# Minibinder variants against ribonuclease P protein component 2

The target is ribonuclease P protein component 2.

Target sequence: MKRKIRRERQRYILFKIIRDTSSSFSKNEFLNILWKTIWTYYGMKTANKIGLWLIDFNLEKNYGIIRCTHQTKEVMISALSLIRSIDKRRIIFSPIKTSGTIKKLKELIFKNKIKE

Starting binder sequence: SEEEVDAAQKAYQLIFRILAKYPGASGEQIYAEFLKEVKRTDPENLAILLKAFVEAMKVVAEAQ

The two are predicted to dock like this:
Amino acid sequence: MKRKIRRERQRYILFKIIRDTSSSFSKNEFLNILWKTIWTYYGMKTANKIGLWLIDFNLEKNYGIIRCTHQTKEVMISALSLIRSIDKRRIIFSPIKTSGTIKKLKELIFKNKIKE
Amino acid sequence: SEEEVDAAQKAYQLIFRILAKYPGASGEQIYAEFLKEVKRTDPENLAILLKAFVEAMKVVAEAQ
């Protein structure tokens, strides 16, 4: 039991969204392409271990915060970086900072005011 | 909606947990295990989670 809890340690990744202002997409479209990317390039075992959860998603300010497990941090960074479009809309997700807490990432957002 | 996004996230996590446990599982087997787990842990959200399951399985099948 304790070993399973320890192995599920979480990391949060702040990412910037780079897109034309006319290019919009939903949280569900983002989740779909991200999950597809993870299992396509890294397989089903990695997809099970990734612990993916969308914490925050703000198209007005062009950022998001996504959760993953500690062991899969680099996989998540790579998966975000592999996405070049959603349904022919050119969109790039740029990882900015990882943290063990959402609080630290939100402080960074408010302090630096992520641009549109 | 937020409820639909939450359901989609839960559906993906559960589907891949099932596939990791049962790598050769058919779509019918995945559905049966998904339904069993939702009824056990979150029966009040069964309808929205089943809708999310159907949509997530389309994406999983597409990546085949």

All structures and binding outcomes described here are computational predictions, not measurements.

## Trial 1: Q9R

With Q9R, the binder is predicted to bind much more weakly than the starting design. Gln9, on binder helix 1, lies against target Leu31, Trp53 and Leu54 and hydrogen-bonds to the Leu54 backbone. The variant cannot be placed reliably, but the longer, charged arginine plausibly fails to reproduce this fit. The starting design remains the running best.

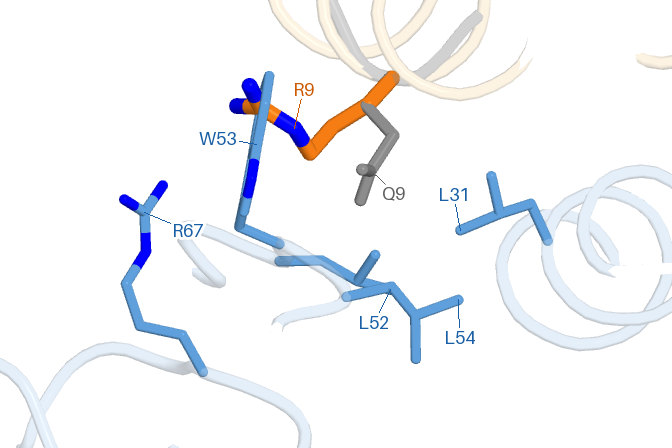
Q9R laid onto the earlier design's pose, with the old side chain gray, the new one orange and target Leu31, Leu52, Trp53, Leu54 and Arg67 blue. In every panel, a dashed line is a polar contact in that particular model; the text goes by what most predictions agree on, which may be fewer bonds.

## Trial 2: F16Y

F16Y greatly weakens predicted binding and is discarded. On binder helix 1, Phe16 nestles among target Trp35, Trp39, Ala47 and Asn48. No dependable complex emerges for tyrosine, whose added hydroxyl may lack room or a polar partner in this largely hydrophobic site.

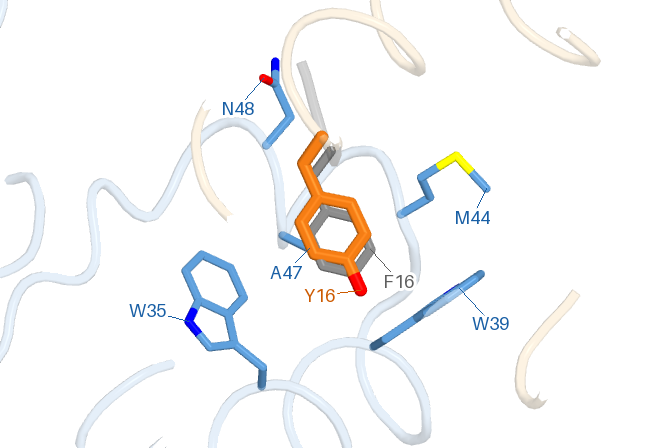
F16Y with target Trp35, Trp39, Met44, Ala47 and Asn48.

## Trial 3: V5Y

The V5Y variant is predicted to bind far more weakly, so valine stays. Val5, early in binder helix 1, rests against target Lys27. An aromatic ring may be too bulky here, although the variant's position on the target is too uncertain to confirm this.

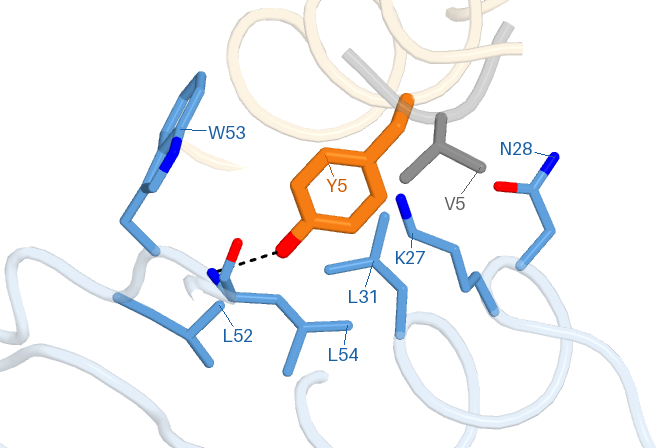
V5Y with target Lys27, Asn28, Leu31, Leu52, Trp53 and Leu54.

## Trial 4: D6N

Predicted binding is essentially unchanged by D6N, which is not retained. At this helix 1 position, aspartate and asparagine both only graze target Trp53, suggesting that the negative charge contributes little.

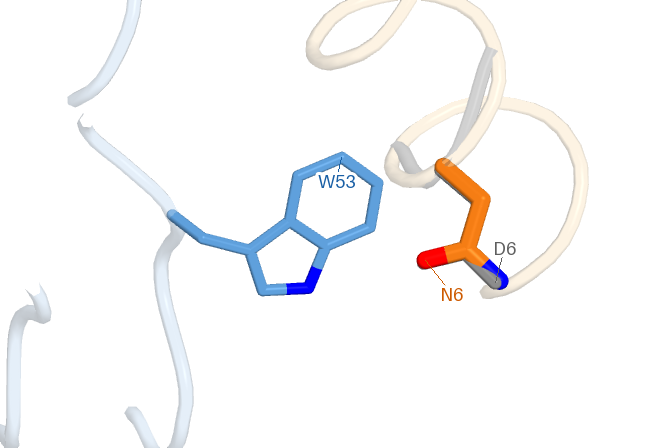
D6N with target Trp53.

## Trial 5: E2N

The binder carrying E2N is expected to bind about as tightly as the running best, and the edit is not kept. Glu2, at the start of binder helix 1, forms a salt bridge with target Lys27, whereas asparagine scarcely reaches that residue. The ion pair therefore seems dispensable, as solvent-exposed ones often are.

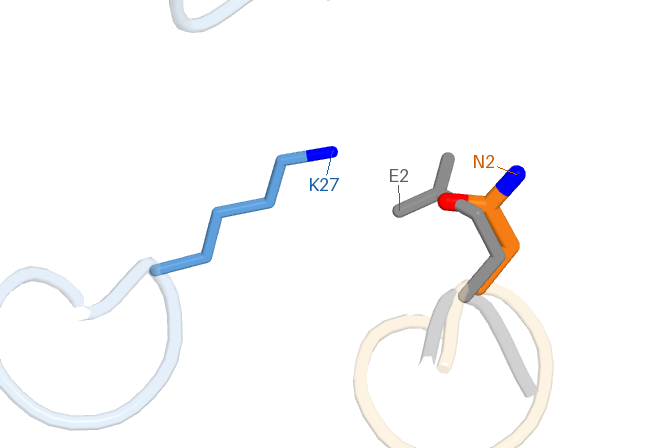
E2N with target Lys27.

## Trial 6: A63Y

A63Y makes no appreciable difference to predicted binding and is set aside. Ala63, near the end of binder helix 3, contacts target Trp39. Tyrosine extends this packing to target Lys36 and Thr40 and hydrogen-bonds to Lys36, while binder Arg17 gains contact with target Asn48. The contacts do not explain why these additions bring no benefit.

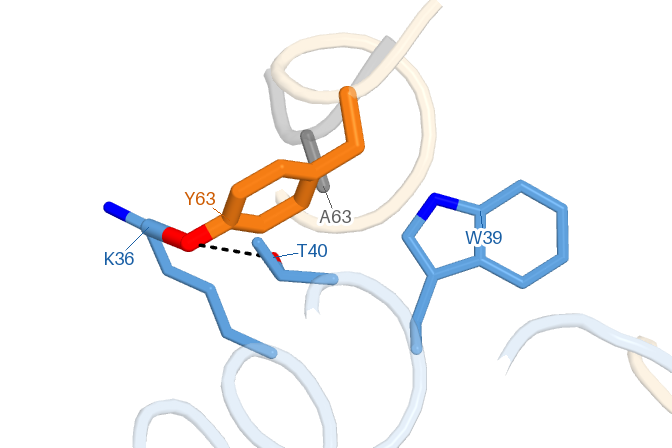
A63Y with target Lys36, Trp39 and Thr40.

## Trial 7: V60L

With V60L, the binder is predicted to bind more tightly and becomes the running best. Val60, on binder helix 3, sits against target Trp39. Leucine keeps that contact, and its backbone now hydrogen-bonds to the same tryptophan. The longer aliphatic side chain may seat the helix more favorably against the indole ring.

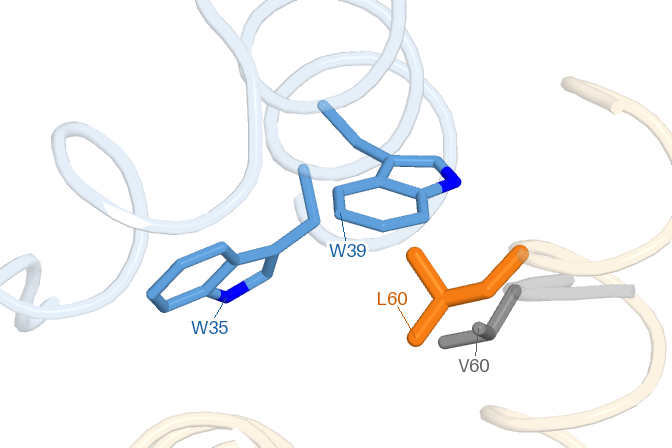
V60L with target Trp35 and Trp39.

## Trial 8: Y12M

Adding Y12M to the V60L design weakens predicted binding, so tyrosine is retained. Tyr12, on binder helix 1, hydrogen-bonds to target Asn32 and leans on target Trp35. Methionine preserves only the Trp35 contact, which suggests that the hydroxyl, the rigid ring or both are useful.

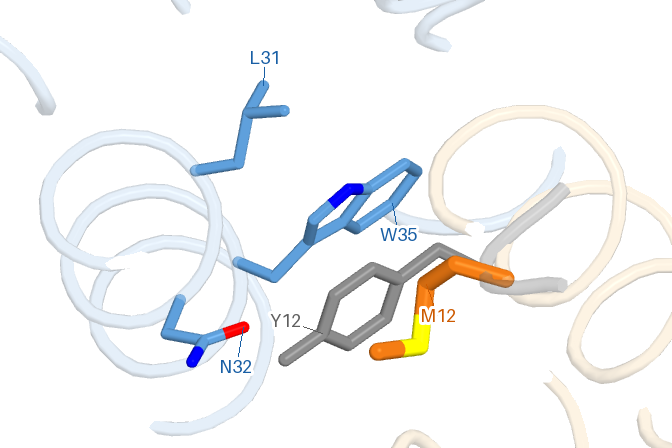
Y12M with target Leu31, Asn32 and Trp35.

## Trial 9: A8L

The A8L variant is predicted to bind much more tightly, and the edit joins V60L in the running best. Ala8, on binder helix 1, hardly reaches target Asn28 and Leu31, whereas leucine packs against both. Binder Glu55 also gains a hydrogen bond to target Asn32. The larger hydrophobic side chain probably fills space that alanine leaves empty, perhaps helped by the new polar contact.

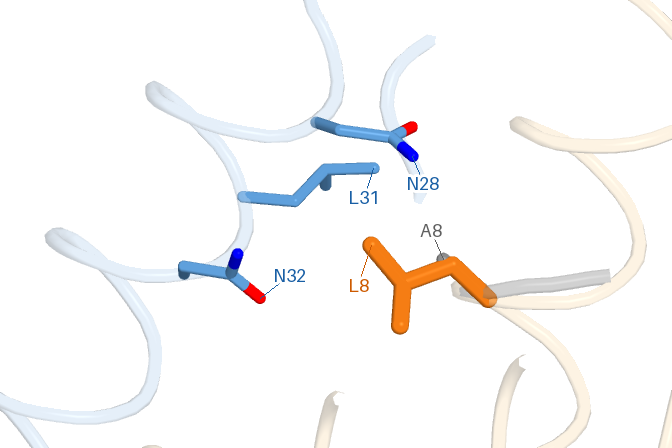
A8L with target Asn28, Leu31 and Asn32.

## Trial 10: Q9V

Q9V causes a large drop in predicted binding and is discarded. Valine still meets target Leu31 and Trp53 but loses both the packing and the backbone hydrogen bond with Leu54. Elsewhere, binder Gln13 loses contact with target Trp53, and binder Leu19 gains contact with target Trp39. Taken with Q9R, this suggests that the site depends on glutamine's particular reach and neutral amide.

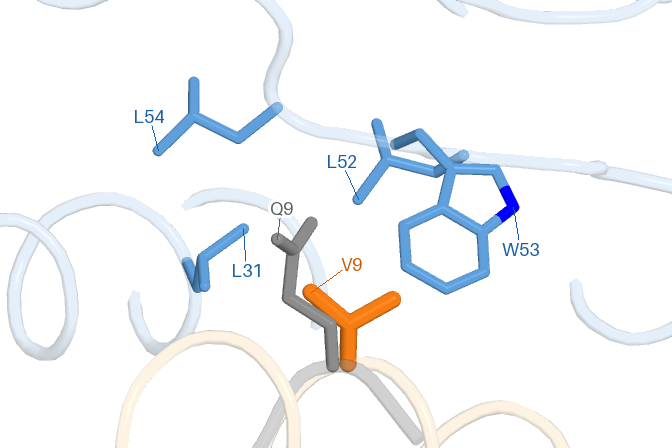
Q9V with target Leu31, Leu52, Trp53 and Leu54.

## Trial 11: L60H

After L60H, the binder is expected to bind far more weakly, so Leu60 is carried forward. Histidine lies against target Trp39 as leucine does, and the contacts alone do not account for the loss. One possibility is that the polar imidazole is costly to shield from water beside this hydrophobic surface.

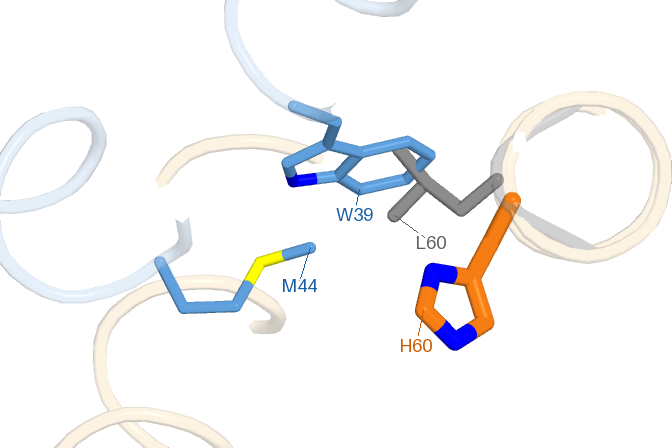
L60H with target Trp39 and Met44.

## Trial 12: Y12I

Predicted binding is much weaker with Y12I, and the running best stands. The variant has no reliable placement to compare with tyrosine's contacts at target Asn32 and Trp35. Isoleucine cannot form a side-chain hydrogen bond, and its short, branched shape may replace the ring less well than flexible methionine does.

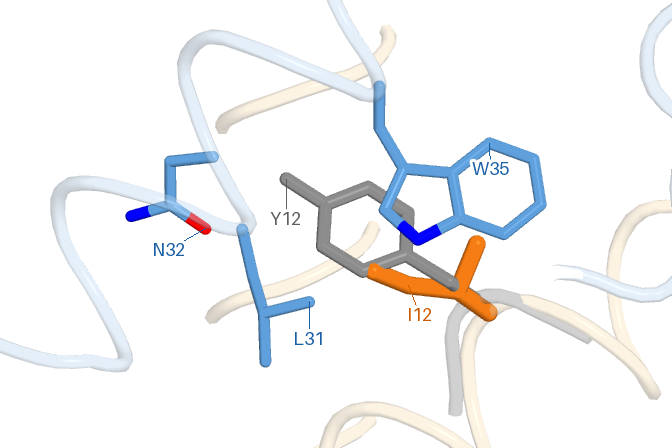
Y12I with target Leu31, Asn32 and Trp35.

## Trial 13: L19M

L19M yields a binder predicted to bind more tightly, and it is carried forward with A8L+V60L. Before the edit, Leu19 on binder helix 1 only brushes target Met44. Methionine packs against both target Met44 and Trp39, probably because its unbranched chain reaches farther. The hydrogen bond between the binder's Leu60 backbone and target Trp39, absent from the preceding running best, also reappears.

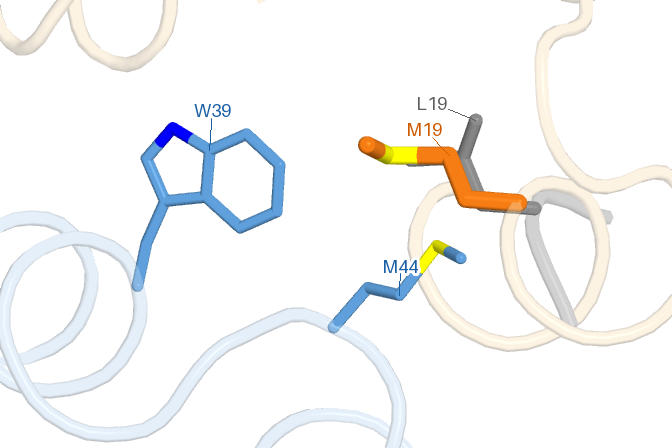
L19M with target Trp39 and Met44.

## Trial 14: Q9A

The Q9A variant is predicted to bind much more weakly and is dropped. Alanine retains contact with target Trp53 but gives up Leu31 and Leu54, including the backbone hydrogen bond. The backbone of binder Arg17 gains a hydrogen bond to target Asn48, while that of binder Leu60 loses its bond to target Trp39. As with valine, losing glutamine's hold on the target strand is the likely cause.

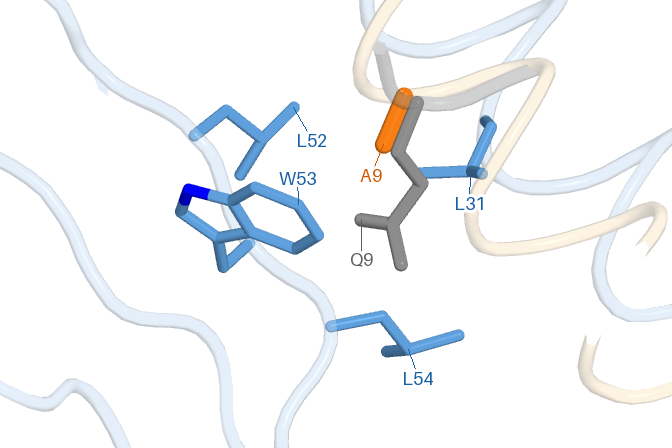
Q9A with target Leu31, Leu52, Trp53 and Leu54.

## Trial 15: Y12N

Y12N sharply weakens predicted binding and is not kept. Asparagine still touches target Trp35 but loses tyrosine's packing and hydrogen bond with target Asn32. Binder Gln13 gains contact with Trp35, but binder Leu60 loses its backbone bond to target Trp39, and binder Glu62 its salt bridge to target Lys36. A polar group apparently cannot stand in for tyrosine without its length and broad ring.

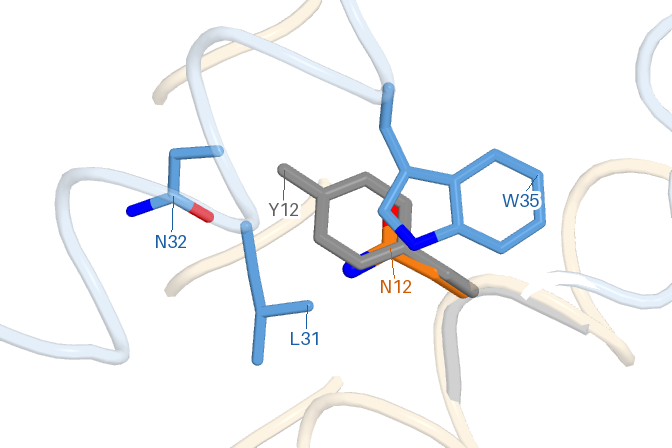
Y12N with target Leu31, Asn32 and Trp35.

## Trial 16: V59I

With V59I, predicted binding stays about the same, and the running best keeps valine. At this helix 3 position, both side chains rest on target Asn32 and Lys36, so the extra carbon appears to add little.

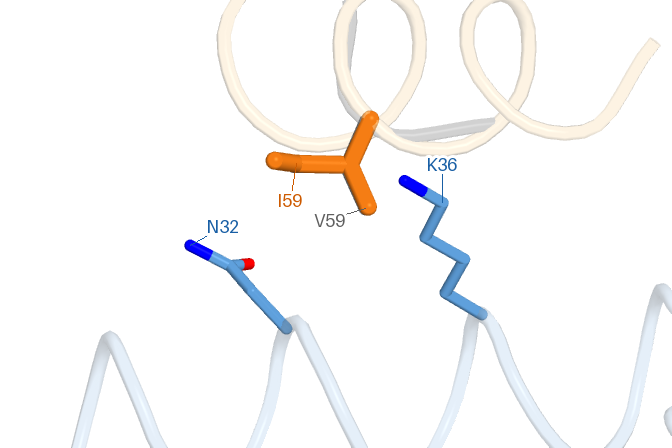
V59I with target Asn32 and Lys36.

## A8L+L19M+V60L

The overall best design carries A8L+L19M+V60L and is predicted to bind far more tightly than the starting design, with a confidently modelled interface.

Final binder sequence: SEEEVDALQKAYQLIFRIMAKYPGASGEQIYAEFLKEVKRTDPENLAILLKAFVEAMKVLAEAQ

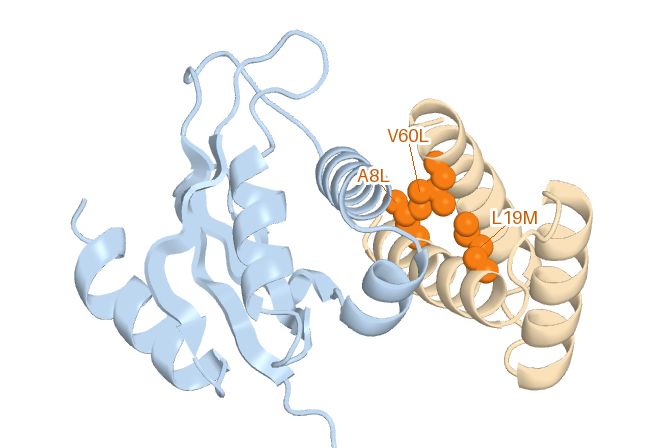
The whole final complex, with the target pale blue, the binder pale orange and the side chains of A8L+L19M+V60L as orange spheres.

## What the target wants from a binder

The predictions favor an interface built around binder Gln9, Tyr12 and Phe16 on helix 1. Position 9 calls for an amide that reaches the target's Leu54 backbone, position 12 for a hydroxyl-bearing ring that spans target Asn32 and Trp35, and position 16 for a nonpolar ring against target Trp35 and Trp39. Around this core, they favor hydrophobic side chains with enough reach: binder Leu8 against target Asn28 and Leu31, binder Met19 against target Trp39 and Met44, and binder Leu60 against Trp39 from helix 3.

The predictions argue against replacing the core residues, even by adding a hydroxyl to Phe16, and against a bulky tyrosine at binder position 5 or a polar histidine at 60. Binder positions 2, 6, 59 and 63 tolerate the substitutions tried without benefiting, so additional contacts alone do not ensure tighter predicted binding.